# A nanobody interface on a BrnT family toxin

The surface covered by the nanobody combined a short loop bearing an acidic side chain, a set of strands rich in nonpolar residues, and a neighbouring stretch of helix. It belonged to a BrnT family toxin from Acidobacteriota. All structures and changes in binding described here were computed, and none was checked by experiment.

Target sequence: MDNSNFDWDDANILHLAEHQVSPEEAEEVVLGDPMELQFAKSAQGEDRWEYLGETVPGRFLLVVISMRGEKVRVVTAYEPIRRLKLIYLRFRQETNERF

Starting nanobody: QVQLVESGGGLVQAGGSLRLSCAASGFTVSRFSMYWYRQAPGKEREWVAAIYAIDGSTEYADSVKGRFTISRDNAKNTVYLQMNSLKPEDTAVYYCYVFKPGHYWGQGTQVTVSA

The predicted pose of the binder on its target:
């Protein structure tokens, strides 16, 4: 999947900027190997997925996406609370230790 | 690239057991919820079992509870469906599924349960 598979416009770019998150940072999390936290349907039937992961430099972000056709729409992204970050780090450690 | 390959299907008599495998590549199975679905001829695809990413908990369709067990082996990046006490109505093509931005399905493996 390349960067052309994301649906960016001024609305979601500006929304992410309110959380000091750039489109590139959100894409790094989604295109990496993040941890799925939640799947949710909206009242309007739009499915949403929550992922917790790291940017390339190691910044932790929670990223919420939906699908618009074949493209990924980033709905919001922000730094998770400390508790979620610790859950993710423990989860990664446990999956690696099973080898 | 995400790839799911099912195996382990076959012909078995009622009351028998089979274990299905779903070998995954292109992602880490423990980071995403993984699902088994099945489709009998002339019927819609139906959900069978889930193993959830965040806590590893499992959930089953009522029709298979107590008979089927979903599990995963993180070292092999593989998900399993242990099917016990099989019935003719379990006859279907079984599919492994993940959402990892995008819907990804395996090719399916045929399970046939004879009376």
């Amino acid at each position: 999947m390349d960067n052309s598979n994301f649906d960016w416009d001024d609305a979601n770019i500006l929304h992410l900027a309110e959380h000091q998150v750039s489109p590139e940072e959100a894409e790094e999390v989604v295109l990496g190997d993040p941890m799925e936290l939640q799947f949710a349907k909206s009242a309007q039937g739009e499915d949403r997925w929550e992922y917790l992961g790291e940017t390339v430099p190691g910044r932790f972000l929670l990223v919420v996406i939906s699908m618009r056709g074949e493209k990924v729409r980033v709905v919001t992204a922000y730094e998770p609370i400390r508790r979620l970050k610790l859950i993710y780090l423990r989860f990664r450690q446990e999956t690696n230790e099973r080898f | 690239q995400v790839q799911l390959v099912e195996s382990g299907g076959g012909l078995v008599q009622a009351g028998g057991s089979l274990r299905l495998s779903c070998a995954a590549s292109g992602f880490t199975v423990s980071r995403f919820s993984m699902y088994w679905y099945r489709q009998a001829p002339g019927k819609e695809r139906e959900w069978v079992a889930a193993i959830y990413a965040i806590d590893g908990s499992t959930e089953y369709a009522d029709s298979v509870k107590g008979r089927f067990t979903i599990s995963r082996d993180n070292a092999k990046n593989t998900v399993y469906l242990q099917m016990n006490s099989l019935k003719p109505e379990d006859t279907a093509v079984y599919y492994c599924y993940v959402f990892k931005p995008g819907h990804y399905w395996g090719q399916g493996t045929q399970v046939t349960v004879s009376a």

Residues are numbered sequentially along each chain, without an antibody numbering scheme.

In the starting model, the binder's CDR1 followed the target's loop into a strand. Binder T28 and R31 hydrogen-bonded to target D33, binder F32 rested on target P34 and Y51, and binder S33 hydrogen-bonded to target E36. In CDR2, I54 lay against target L37. In CDR3, F99 covered target W49, I65 and M67, while P101 met target V30, Y51 and I65.

Each design was made from the best one so far, called the working design, and compared with it. Substitutions always refer to the binder.

## The loop, the strand and the adjoining helix

The first design combined S33N in CDR1 with I54F in CDR2 and was predicted to bind more tightly. Binder N33 kept the serine's hydrogen bonds to target E36 and also packed against it. The phenylalanine retained target L37 and reached I87 in the helix. Both larger side chains plausibly filled spare room, although their contributions could not be separated. This became the working design.

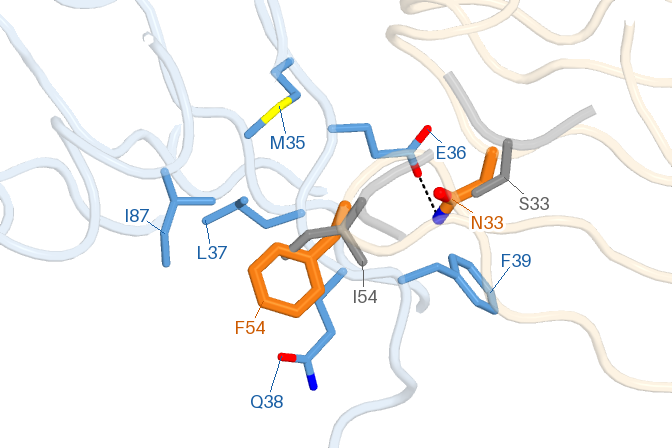
S33N and I54F near target E36, L37 and I87, with old side chains in gray, new ones in orange and target residues in blue. Throughout, dashed lines are the polar contacts of just the one model drawn; the discussion ignores those that don't recur across predictions.

R31W in CDR1 and P101L in CDR3 together ranked lower. Tryptophan gained a hydrogen bond to target T95 but gave up the arginine's salt bridge to D33 and its hydrogen bonds to Y88 and the D33 backbone. Leucine kept only target V30 of the proline's three partners, and binder F32 lost target P34. Either set of losses could have accounted for the result, and neither substitution was kept.

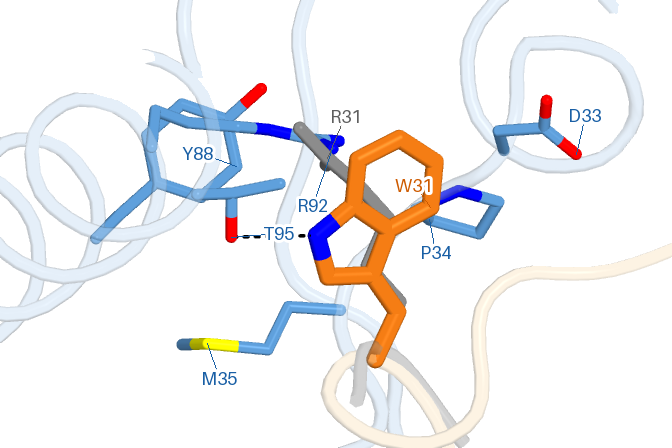
R31W beside target D33, P34, Y88, R92 and T95.

S30R, made alone in CDR1, was predicted to be beneficial and was carried forward. The serine had been lying against F91 in the target's helix. Arginine preserved that contact and added a salt bridge to target E94, suggesting that a long, positively charged side chain suited this pairing of aromatic and acidic residues.

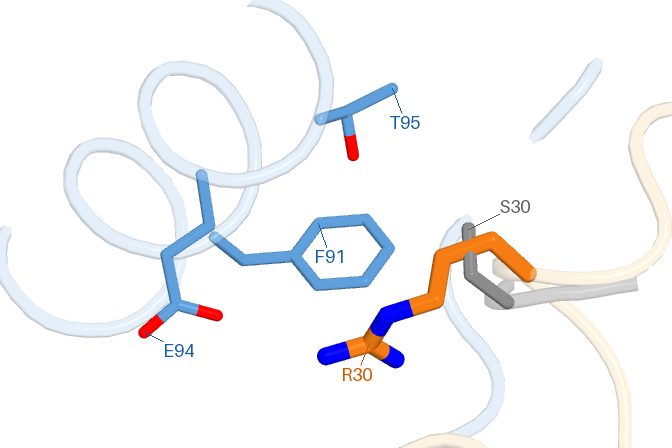
S30R beside target F91, E94 and T95.

For R31K in CDR1 with D55E in CDR2, the predicted effect was positive, and both entered the working design. Lysine maintained the salt bridge to target D33 and the hydrogen bonds to the backbones of D33 and E36, while exchanging packing on F91 for packing on M35. Binder position 55 had no stable contact with either side chain. Such modest differences did not clearly explain the gain.

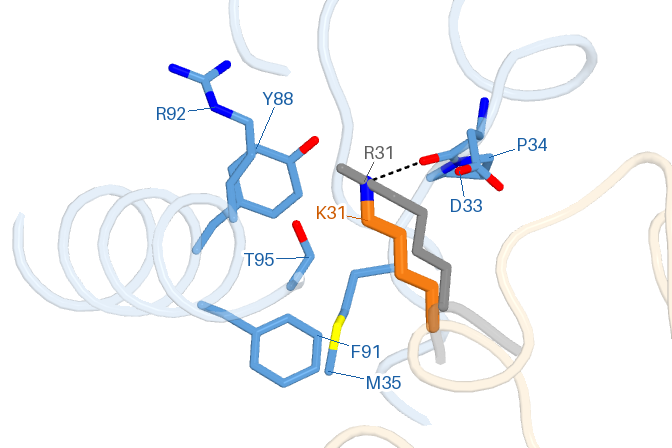
R31K among target D33, P34, M35 and F91.

## The nonpolar patches and their borders

Y52F in CDR2 with K100R in CDR3 was predicted to bind more weakly, so the pair was set aside. Binder position 52 made no lasting contact before or after, and arginine repeated the lysine's hydrogen bond to the backbone of target G32. The contacts offered no explanation.

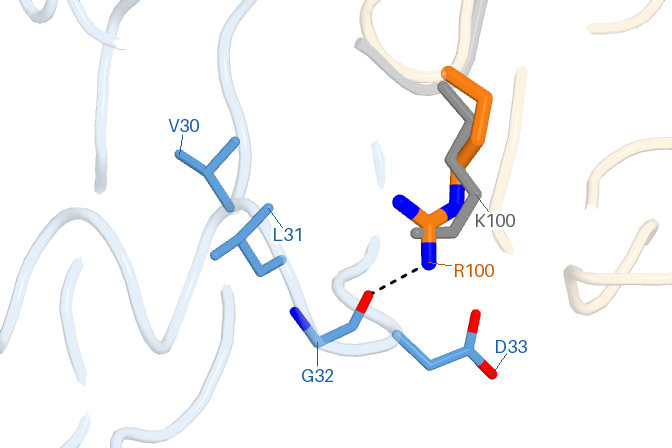
K100R near target V30, L31, G32 and D33.

A design carrying F54L and P101R ranked far lower and was discarded. It could not be placed confidently on the target, so its contacts were unknown. In the working design, binder F54 spanned target M35, L37, L84 and I87, and binder P101 sat against target V30, Y51 and I65. Shrinking the first side chain or bringing a long, charged one to the second site may have disrupted this largely nonpolar packing.

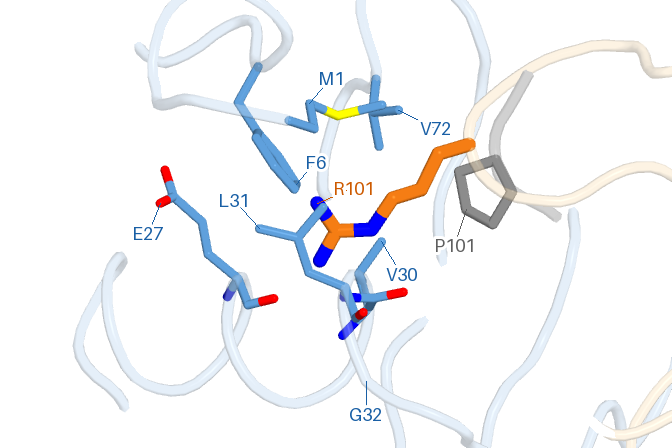
P101R laid onto the working design's pose, near target V30, L31, G32 and V72.

N33A with F99L was predicted to be strongly deleterious and was also dropped. Again, no reliable binding arrangement emerged. Alanine lacked the amide with which binder N33 could engage target E36, and leucine offered less surface than the aromatic ring that had covered target W49, I65 and M67. Either loss might have mattered.

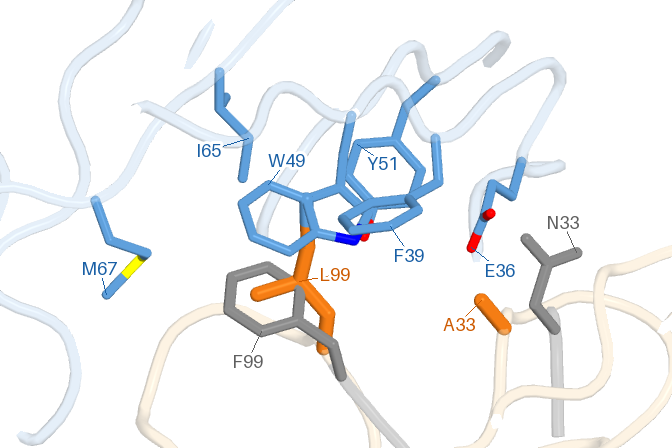
N33A and F99L near target E36, W49, I65 and M67.

Combining F32W with F54I gave a design predicted to bind much more weakly, and the working design stood. Tryptophan kept target P34 and Y51 and added E36, but binder T28 lost its backbone hydrogen bond to target D33. Isoleucine retained target M35 and L37 without reaching L84 or I87. The bulky indole may have displaced CDR1, or the shorter side chain may have left the helix uncovered.

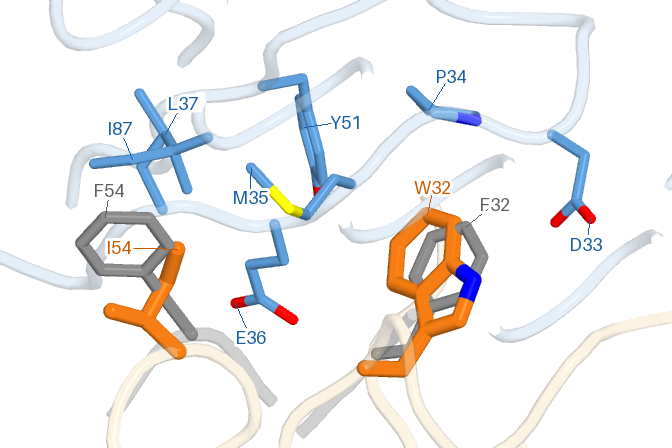
F32W and F54I near target P34, M35, E36, L37, Y51 and I87.

The CDR1 pair R30V and N33R ranked much lower and was not retained. Valine still packed on target F91, as the arginine had, though the salt bridge to E94 was already absent from the working design's model. Binder R33 kept the backbone hydrogen bond to target E36 but lost the other hydrogen bond and the packing there, lying against F39 instead. Binder F54 also lost target L37 and L84. Despite its complementary charge, arginine may have been too long to fit against E36.

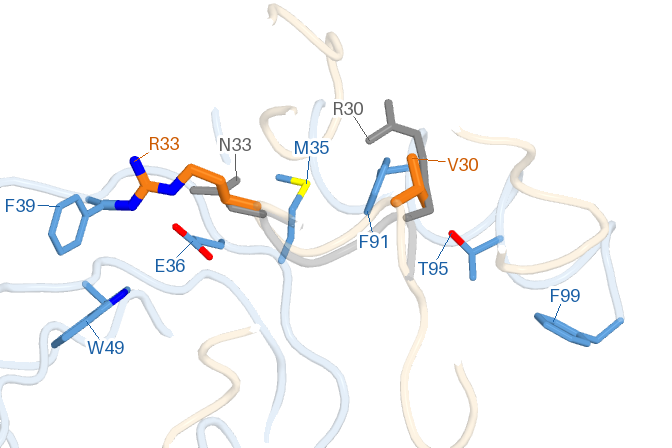
R30V and N33R near target E36, F39 and F91.

S57T in CDR2 was predicted to be neutral and was not adopted. Neither side chain made a persistent contact with the target, consistent with an extra methyl group making little difference there.

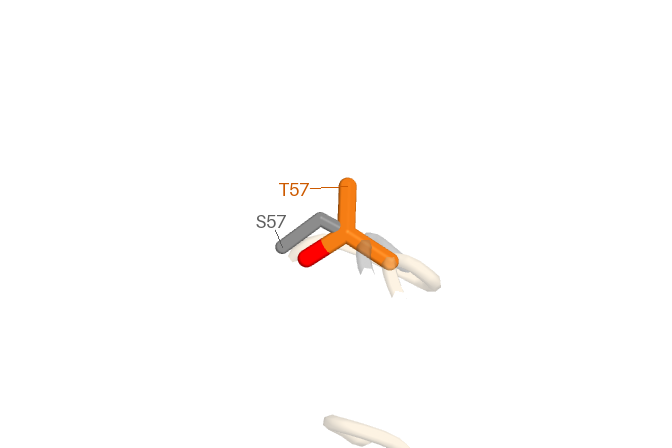
S57T, with no target residue close enough to be drawn.

The predicted effect of A53P in CDR2 with F99H in CDR3 was strongly negative, and both were left behind. The model gave no trustworthy placement. Binder A53 had only grazed target M35, E36 and F91, but proline could have strained the CDR2 backbone next to F54. Histidine, smaller and more polar than phenylalanine, may have been a poor match for target W49, I65 and M67.

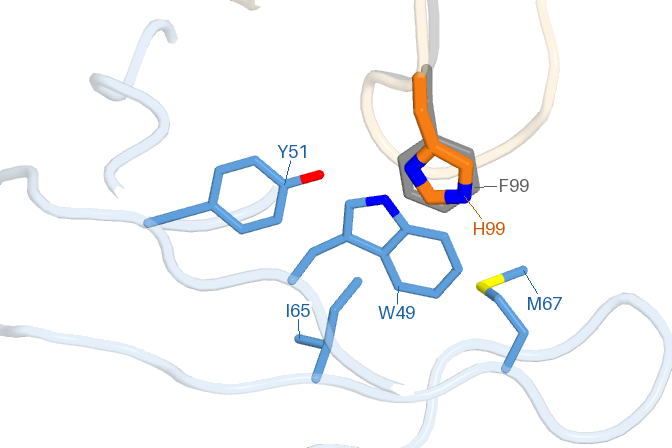
F99H near target W49, Y51, I65 and M67.

## The CDR1 side chains around the target's loop

F27N with F32G was predicted to be deleterious and was not carried forward. Asparagine lost the phenylalanine's faint contact with target D33. Glycine gave up target P34 and Y51 and only brushed E36. Binder K100 gained a salt bridge to target D33, but binder T28 lost its backbone hydrogen bond to the same residue. Removing two rings and introducing a flexible glycine may have loosened CDR1.

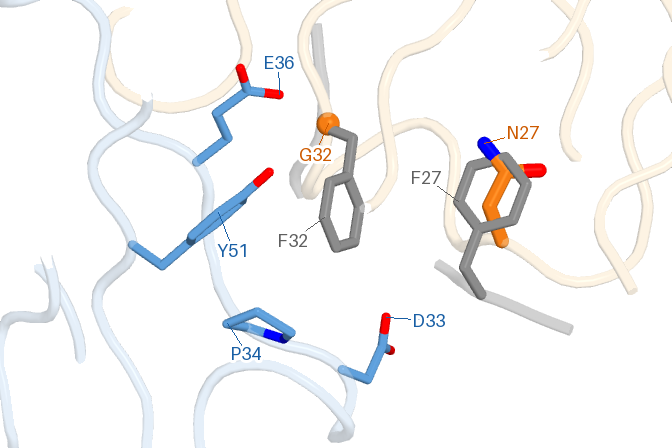
F27N and F32G near target D33, P34, E36 and Y51.

Y35K alone ranked lower, so the tyrosine stayed. It had made only marginal contact with target F39, and lysine made no steady contact at all. That small loss hardly explained the result, and the tyrosine may instead have helped support the binder's own structure.

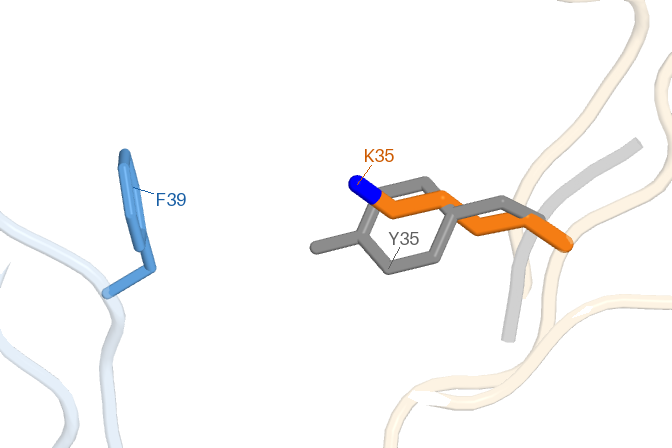
Y35K near target F39.

K31S with Y35F was predicted to bind far more weakly and was rejected. Serine kept only the backbone-to-backbone hydrogen bond with target E36, losing the lysine's salt bridge and hydrogen bond to D33 and its packing on D33, P34 and M35. Binder T28 lost both hydrogen bonds to target D33, and binder F35 lacked the tyrosine's slight contact with target F39. New packing of binder A53 on target E36 and binder H103 on target W49 apparently did not compensate. The weakened hold on D33 was a plausible cause, though the two substitutions were not separated.

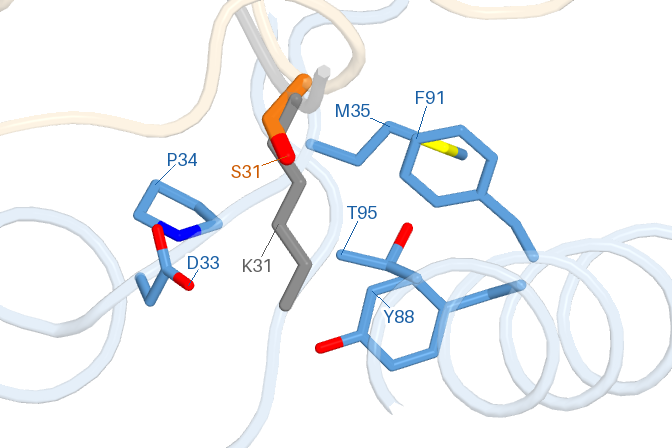
K31S near target D33, P34, M35 and F91.

F27Y with F32L ranked far below the working design, which remained unchanged. Its position on the target was too uncertain for contacts to be read. The added hydroxyl near target D33, or a branched side chain where a flat ring had met target P34 and Y51, might have disturbed CDR1.

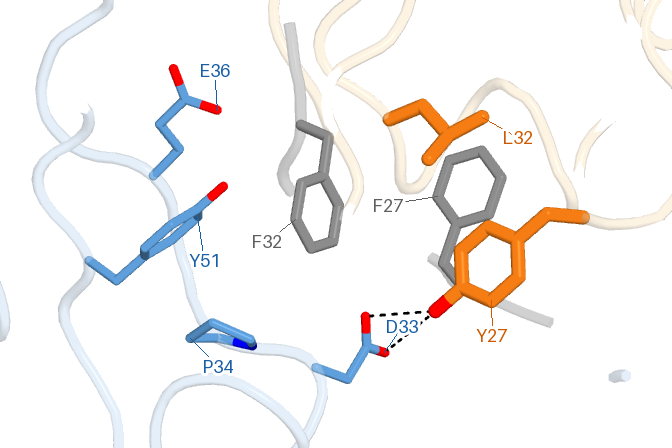
F27Y and F32L near target D33, P34, E36 and Y51.

F32A with K100R was predicted to bind more tightly and became the working design. Alanine surrendered the ring's packing on target P34 and Y51 and made only light contact with E36. Where the lysine had hydrogen-bonded to the backbone of target G32, arginine formed a salt bridge to D33, hydrogen-bonded to the P34 backbone and packed on P34. Binder P101 exchanged target Y51 for V72, and binder H103 gained target W49.

K100R had appeared earlier, with the binder's F32 ring still present, in a design that ranked lower. Removing the ring may therefore have opened room for arginine to reach the target's loop. The salt bridge that binder K100 formed in the F32G design fitted this idea, but neither F32A nor K100R was tested alone.

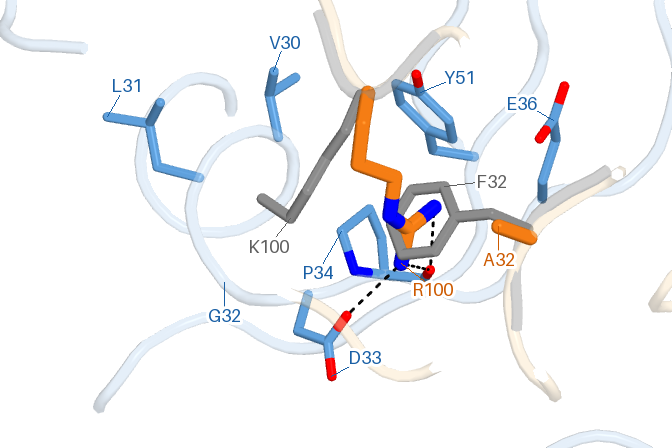
F32A and K100R near target G32, D33, P34, E36 and Y51.

## The assembled interface

The design that added F32A and K100R was the best overall. It also carried S30R, R31K, S33N, I54F and D55E, ranked far higher than the starting nanobody, and had a confidently modelled interface.

Final nanobody: QVQLVESGGGLVQAGGSLRLSCAASGFTVRKANMYWYRQAPGKEREWVAAIYAFEGSTEYADSVKGRFTISRDNAKNTVYLQMNSLKPEDTAVYYCYVFRPGHYWGQGTQVTVSA

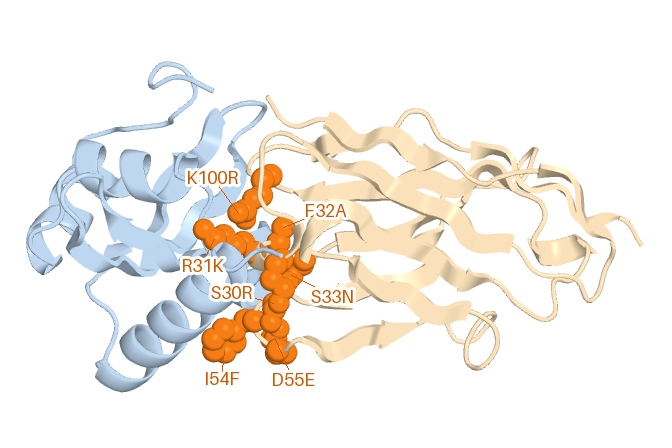
The whole final complex, with the target in pale blue, the binder in pale orange and the side chains that differ from the start as orange spheres.

## What the target wants from a binder

The predictions favored a polar grip on target D33, P34 and E36. Binder T28 supplied hydrogen bonds to D33, and long, basic side chains at binder positions 31 and 100 gathered around the same loop, with R100 providing the salt bridge in the final model. At binder position 33, a compact asparagine suited target E36. Alanine was favored at binder position 32 when paired with R100, whereas designs with glycine, leucine or tryptophan there ranked lower, each alongside another substitution.

On either side, the predictions favored nonpolar packing: binder F54 on target M35, L37, L84 and I87; binder F99 on target W49, I65 and M67; and binder P101 on target V30, I65 and V72. Arginine was preferred to serine at binder position 30, against target F91, although its salt bridge to E94 did not persist.

The changes to avoid, on these predictions, were shrinking the rings at binder positions 54 and 99, replacing P101, removing the charge at position 31, and putting alanine or arginine at position 33. All of these came from paired substitutions, so they remained inferences. Y35K was unfavorable on its own, a sign that even a binder residue with little target contact could matter.